Designing a minibinder against an AbiEi family antitoxin

A lone tyrosine stood among the leucines and charged side chains of a helical patch on our target, a type IV toxin-antitoxin system AbiEi family antitoxin domain-containing protein from Rubritalea.

The target sequence was: MLIRLSRGVYMHPEAVIDENVSLSEVVARVPKATIALISALQFHQIGTQQAHSVWILLKQNAVTPRIDYPSIEVVRSGITGAFTEGIEHHTLNGIKIQITSPARTVVDCFKYRNRVGLDVCLEALKDVLHSHSPNKTSVAEIMKYAKVQRVSSVIRPYLDALV

The starting minibinder, 67 residues long, was: PRSLEEIIAEVLGRDPDNELIREAAEVAAHLGPESAIRFLARVNPGLGDDDAELRERLREALEEYEQ

A model of the two together, with the target as the first chain:
């Protein structure tokens, strides 16, 4: 017996919802989506937040996706570098996905902090700068993407607070 | 019991609903008292390098909150 998730998308009742399954299902329906923000934090195991929707980044003029499941959260950018800089390529369940790198993900969380929450941003920033973090990045890498995303002045005081 | 916003606002003579104060409270809660002091020194000119007494009062108040 199959559960219909949306037009043409089905799941067996015994399937446990796996984050990778949710990411791949969204990208199958929205191939131009970049996995971002809280979904990227969870993918990279940064901080402790769990995504209740799949967070995607789209170009400003992209058609708004109409999918019933999984639930999505959409942010949009008109910045050209947002779709080239700090983007990783992965294959999940046979689907090629684009996802923001650890440093780029933290920067984007600060850019969209009114959606994400400053607490989530601070936890993530602390985590990626911790000396033993498996996703450790550098202040230089963070500031590179902060410049691309035009949030250098937003993120700088928090970086200075940590170092 | 007083919130971090109320503690920081009292030391700085500011409104606890001020966005700067809410941000500093988040920094204190997640990064600790020293990080909050450094954050405030960066974004609040009145808490610059020359205001050591105010920084110490803030440190003491924030450390007491953690207890």
């Amino acid at each position: 017996m199959l559960i219909r998730l949306s037009r043409g998308v089905y799941m067996h009742p015994e399937a446990v919802i796996d984050e990778n399954v949710s990411l791949s299902e969204v990208v199958a329906r929205v191939p131009k989506a970049t996995i971002a923000l809280i979904s990227a934090l969870q993918f990279h195991q940064i901080g402790t937040q769990q995504a209740h929707s799949v967070w995607i980044l789209l170009k400003q003029n992209a058609v708004t996706p109409r999918i019933d499941y999984p639930s999505i959260e959409v942010v949009r950018s008109g910045i050209t570098g947002a779709f080239t800089e700090g983007i990783e390529h992965h294959t999940l369940n046979g689907i090629k996905i684009q996802i923001t790198s650890p440093a780029r993900t933290v920067v984007d969380c600060f850019k969209y902090r009114n959606r994400v929450g400053l607490d989530v941003c601070l936890e993530a920033l602390k985590d990626v700068l911790h000396s033993h973090s498996p996703n450790k990045t550098s202040v230089a890498e963070i500031m590179k993407y902060a410049k691309v995303q035009r949030v250098s002045s937003v993120i700088r005081p928090y970086l200075d607070a940590l170092v | 019991p007083r919130s971090l916003e109320e503690i920081i606002a009292e030391v700085l003579g500011r409104d606890p609903d001020n966005e700067l104060i809410r941000e500093a409270a988040e920094v204190a809660a997640h990064l600790g008292p020293e990080s909050a002091i450094r954050f405030l020194a960066r974004v609040n000119p009145g808490l610059g390098d020359d205001d050591a007494e105010l920084r110490e009062r803030l440190r003491e108040a924030l450390e007491e909150y953690e207890q």

The binder's second helix lay against target Leu118, Asp119, Lys126, Tyr158 and Leu162, while its third followed the stretch from Arg156 to Ala161. All structures and binding effects here were computed, and confirming them would take experiments. Each variant was made from the best design so far, the working design, and compared with it.

We began with E23Y/R38H, which came out far behind in the prediction. Binder Glu23 had rested on target Leu118, and binder Arg38 had hydrogen-bonded to the backbone of target Ala161. The shorter histidine may have missed that bond, but the variant could not be placed reliably, so its contacts were unknown.

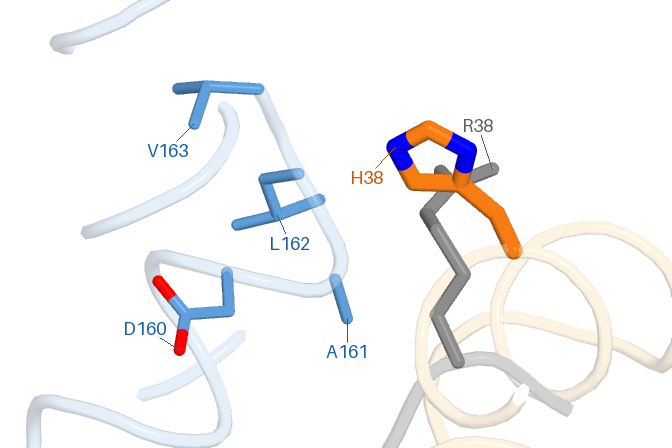
R38H is shown near target Asp160, Ala161 and Val163, with the old side chain gray, the new one orange and target residues blue. Only one of the repeated predictions is pictured each time, with dashes for its possible hydrogen bonds; the text counts only contacts that most of the models share.

With E23M/F39W, predicted binding was greatly reduced. Binder Phe39 had lain against target Pro157 and Tyr158, where tryptophan might have been too bulky. No dependable arrangement emerged, and the methionine could equally have been responsible.

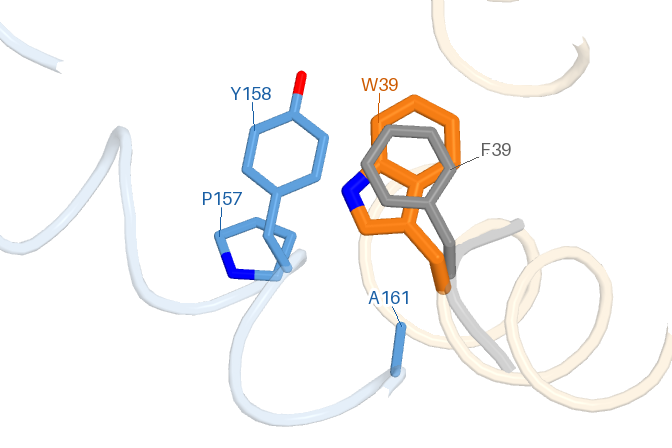
F39W is overlaid on the earlier pose beside target Pro157, Tyr158 and Ala161.

E26I/V27F was expected to hurt badly. Binder Glu26 had touched target Leu118, and binder Val27 had met target Tyr158. Both edits added hydrophobic surface, yet the binder's position became uncertain, perhaps because a phenyl ring needed more room than valine had occupied.

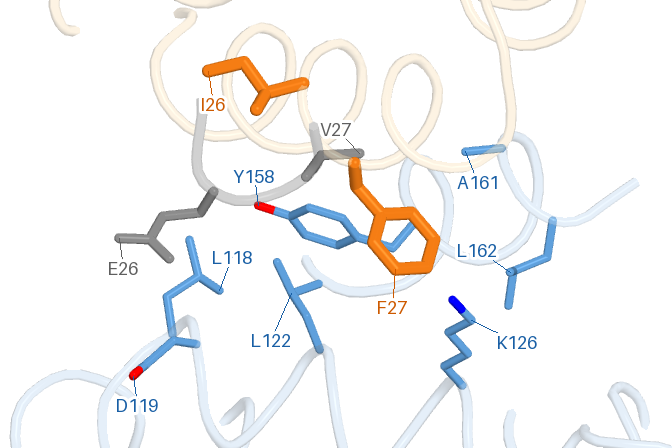
V27F and E26I appear with target Leu118, Asp119, Leu122 and Tyr158.

Next came R38E/F39N, which fell far behind in the prediction and had no trustworthy placement. Plausibly, the new glutamate was repelled by target Asp160, while the small, polar asparagine could not cover target Pro157 and Tyr158 as phenylalanine had.

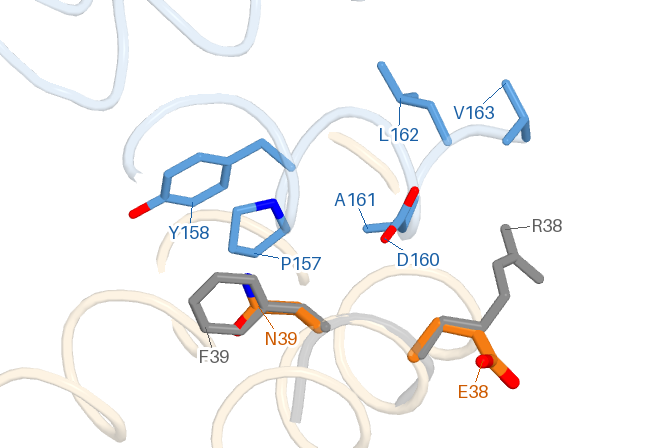
R38E and F39N are superimposed on the earlier pose near target Pro157, Tyr158, Asp160 and Ala161.

E26P/R38M sharply reduced predicted binding, leaving the interface unresolved. Proline lacks the backbone hydrogen a helix relies on and may have distorted the binder's second helix. Methionine, meanwhile, had no side-chain donor to offer the backbone of target Ala161.

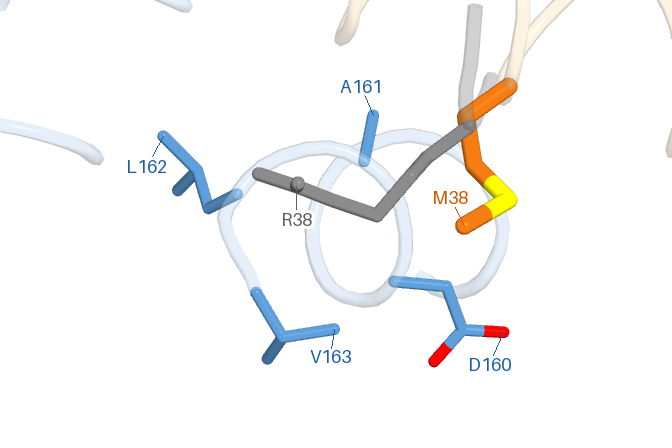
R38M is shown beside target Asp160 through Val163.

For E23W/F39Q, the prediction was a large loss, without a credible complex. The edits put a bulky ring where the binder had met target Leu118 and removed the ring that had met Pro157 and Tyr158. Either could have spoiled the fit.

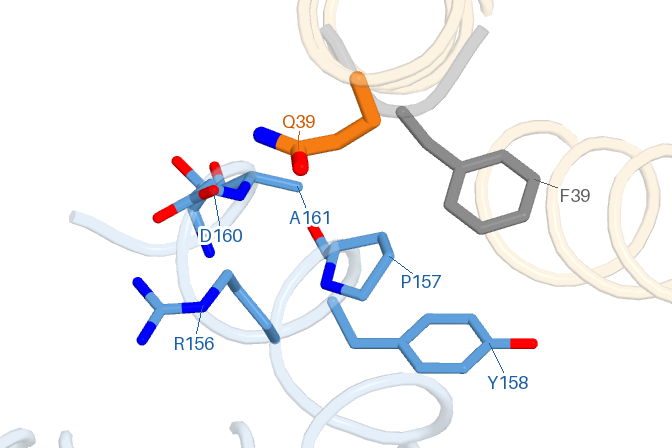
F39Q appears with target Arg156, Pro157 and Tyr158.

E23M/V27R came out well behind in the prediction. Its contacts could not be assigned, but a long, charged arginine seemed a poor substitute for the compact valine against target Tyr158. Methionine at binder position 23 had now appeared in two losses, though never alone.

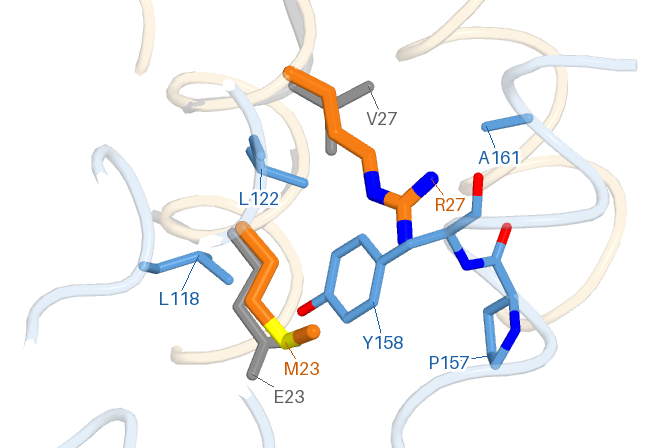
E23M and V27R are laid onto the earlier pose near target Leu118, Leu122 and Tyr158.

The pairing E26P/R38H was expected to hurt severely. It recombined earlier edits, and the same suspicions applied: a disturbed helix opposite target Leu118 and a shortened reach toward Ala161. The modelled complex was too uncertain to distinguish them.

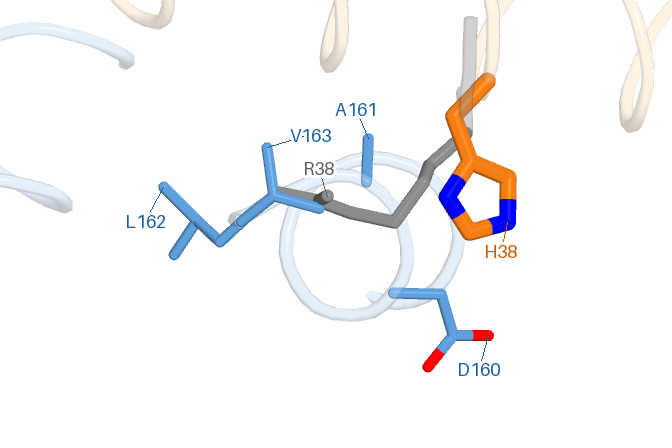
R38H is drawn alongside target Asp160, Ala161, Leu162 and Val163.

Predicted binding dropped steeply with R38A/R42H. Binder Arg42 had formed a salt bridge with target Asp160, despite sitting near the like charge of target Arg156. Alanine and a mostly neutral histidine probably gave up the bond to Ala161 and that bridge, although no reliable geometry was available to check.

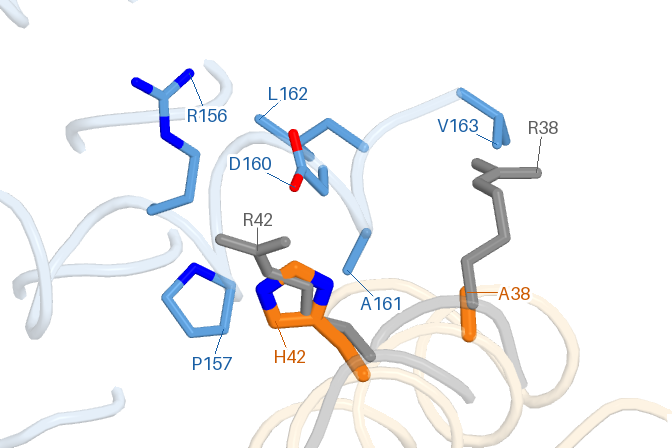
R42H and R38A appear near target Arg156, Pro157, Asp160 and Ala161.

Then came E26Q/R38K, which improved predicted binding. Binder Gln26 kept the contact with target Leu118 and added a hydrogen bond to the backbone of Asp119; removing a negative charge beside that aspartate may also have helped. Binder Lys38 still leaned on target Ala161 but bonded to the backbone of Val163 instead. Elsewhere, binder Leu31 reached target Leu122, and binder Arg42 no longer sat against target Arg156. Neither edit could be credited alone, and both entered the working design.

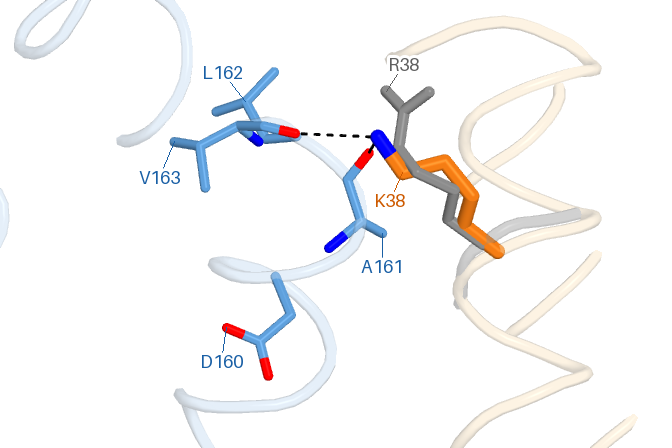
R38K is shown with target Asp160, Ala161 and Val163.

On that background, S35E/F39Y came out far behind in the prediction, with no settled binding position. Binder Ser35 had sat against target Ala161 and hydrogen-bonded to its backbone. Glutamate was larger and could not ordinarily donate such a bond, while tyrosine's added hydroxyl may have fitted poorly by target Pro157 and Tyr158.

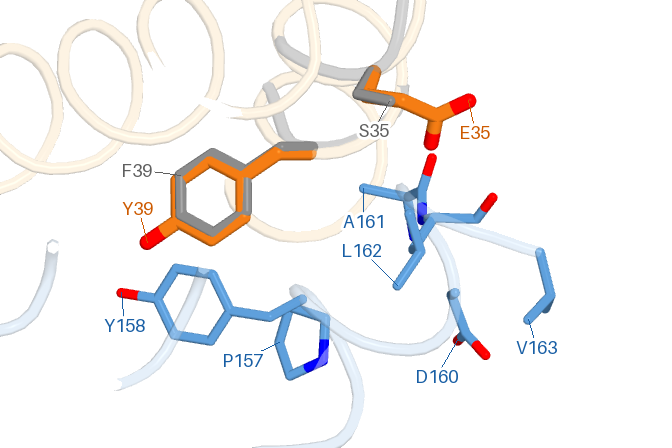
F39Y and S35E are overlaid on the earlier pose beside target Pro157, Tyr158 and Ala161.

E23I/Q26F greatly reduced predicted binding. Hydrophobic residues might have seemed natural partners for target Leu118, which both positions had touched, but no convincing interface formed in the model. Phenylalanine's bulk, or the loss of glutamine's bond to target Asp119, offered possible reasons.

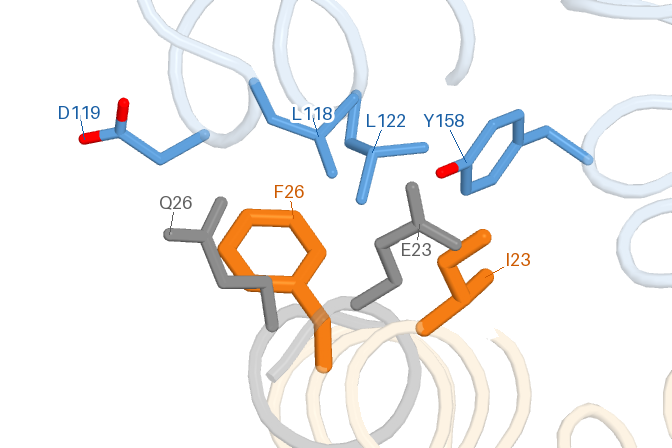
Q26F and E23I appear with target Leu118, Asp119 and Leu122.

S35M/R42Y was expected to hurt a great deal. It replaced the binder's small hydrogen-bonding residue at target Ala161 and the positive charge paired with target Asp160. Losing either could have mattered, but the new contacts remained undetermined.

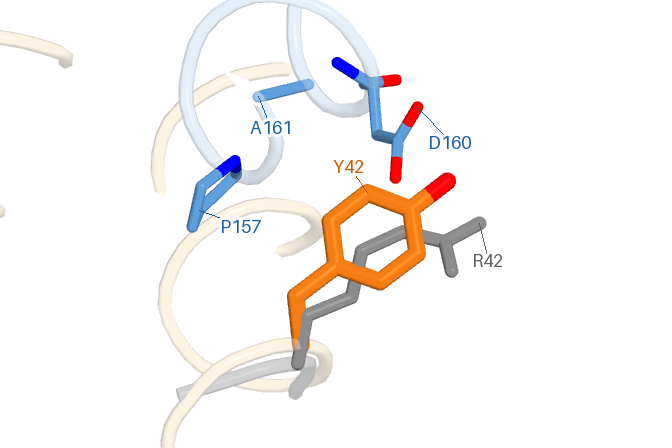
R42Y is superimposed on the earlier pose near target Pro157, Asp160 and Ala161.

With L31F/K38L, the design came out ahead in the prediction. Binder Phe31 retained leucine's contacts with target Leu122, Lys126 and Leu162 and extended to Tyr158, suggesting that the ring filled this largely hydrophobic surface better. The backbone of binder His30 also gained a hydrogen bond to target Lys126. Binder Leu38 stayed against target Ala161 but lost the bond to Val163, so a hydrogen bond from position 38 appeared dispensable, weakening that explanation for earlier losses. Both edits were carried forward.

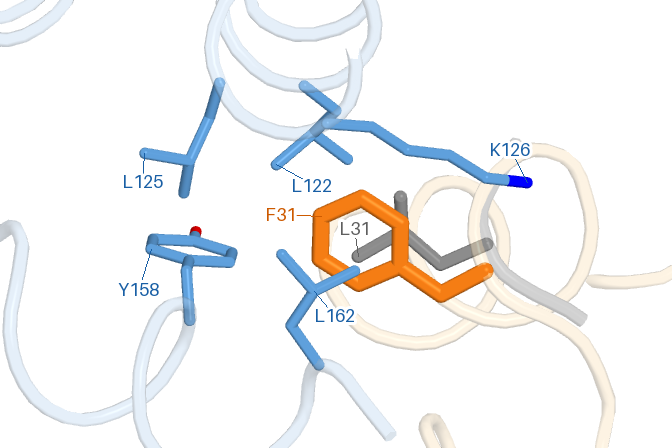
L31F is shown among target Leu122, Leu125, Lys126, Tyr158 and Leu162.

F31L/S35A lowered predicted binding by a wide margin. Back as leucine, binder residue 31 lost target Tyr158. Binder Ala35 still touched target Ala161 but lacked the hydroxyl to bond with its backbone, and the bond from binder His30 to target Lys126 disappeared too. Leucine had served in earlier working designs, which cast suspicion on the serine's removal without isolating it.

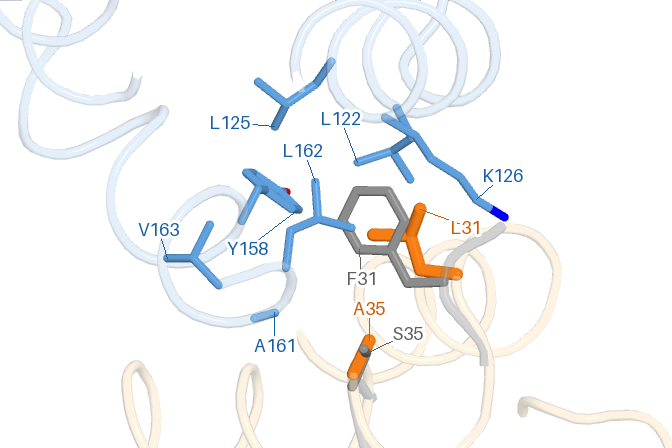
F31L and S35A appear with target Leu122, Lys126, Tyr158 and Ala161.

Q26K/L38I was expected to help. Binder Gln26 had by then touched only target Leu118; lysine kept that contact and formed a salt bridge with Asp119, its hydrocarbon stem and charged tip apparently suiting those neighbors. Binder Ile38 met target Asp160 as well as Ala161. In addition, binder His30 gained a hydrogen bond to target Asp119, and binder Phe31 reached target Ala161. The pair joined the working design with the credit shared.

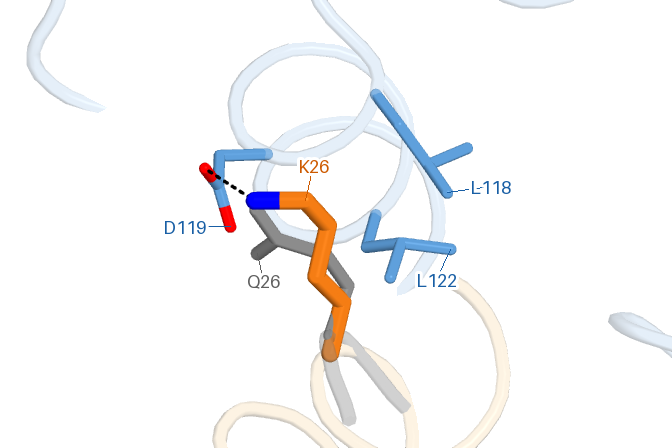
Q26K is drawn beside target Leu118, Asp119 and Leu122.

I38Y/R42N fell far behind in the prediction and could not be positioned with confidence. Tyrosine may have crowded the spot where isoleucine had met target Asp160 and Ala161, and the short, neutral asparagine could not reproduce arginine's salt bridge.

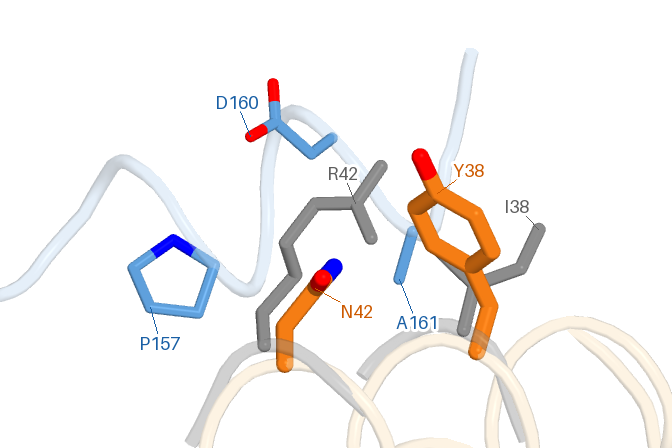
I38Y and R42N are shown near target Pro157, Asp160 and Ala161.

The best design therefore carried E26K/L31F/R38I relative to the start. It came out far ahead of that start in the prediction, with a confidently modelled interface.

Its sequence was: PRSLEEIIAEVLGRDPDNELIREAAKVAAHFGPESAIIFLARVNPGLGDDDAELRERLREALEEYEQ

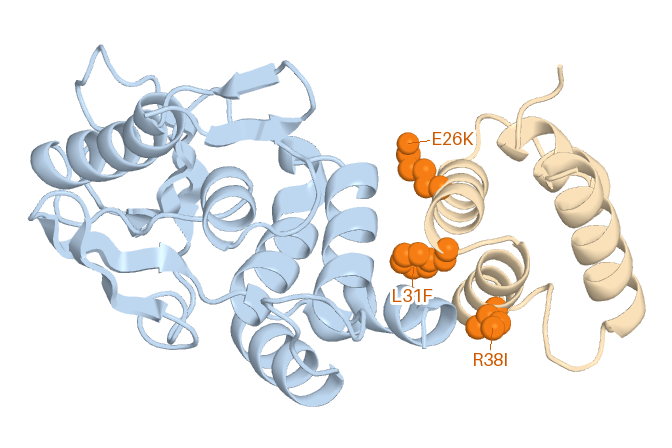
The whole final complex is shown with the target pale blue, the binder pale orange and side chains differing from the start as orange spheres.

So what did this target want? On the binder's second helix, the predictions favored a positive Lys26 beside target Leu118 and Asp119, a compact Val27 against Tyr158, His30 bonding to Asp119 and Lys126, and an aromatic Phe31 across Leu122, Lys126, Ala161 and Leu162. On the third helix, they favored a small, hydrogen-bonding Ser35 and an aliphatic Ile38 at target Ala161, Phe39 over Pro157 and Tyr158, Val43 on Pro157, and Arg42 paired with Asp160.

The predictions went against variants that put proline in the binder's second helix, enlarged its Val27, or replaced its Glu23, Ser35, Phe39 or Arg42. Because edits always came in pairs, each of those cautions remained provisional. Added hydrophobic bulk was no general remedy: the favored design placed it over the target's leucine-rich center and met the aspartates on either side with positive charges.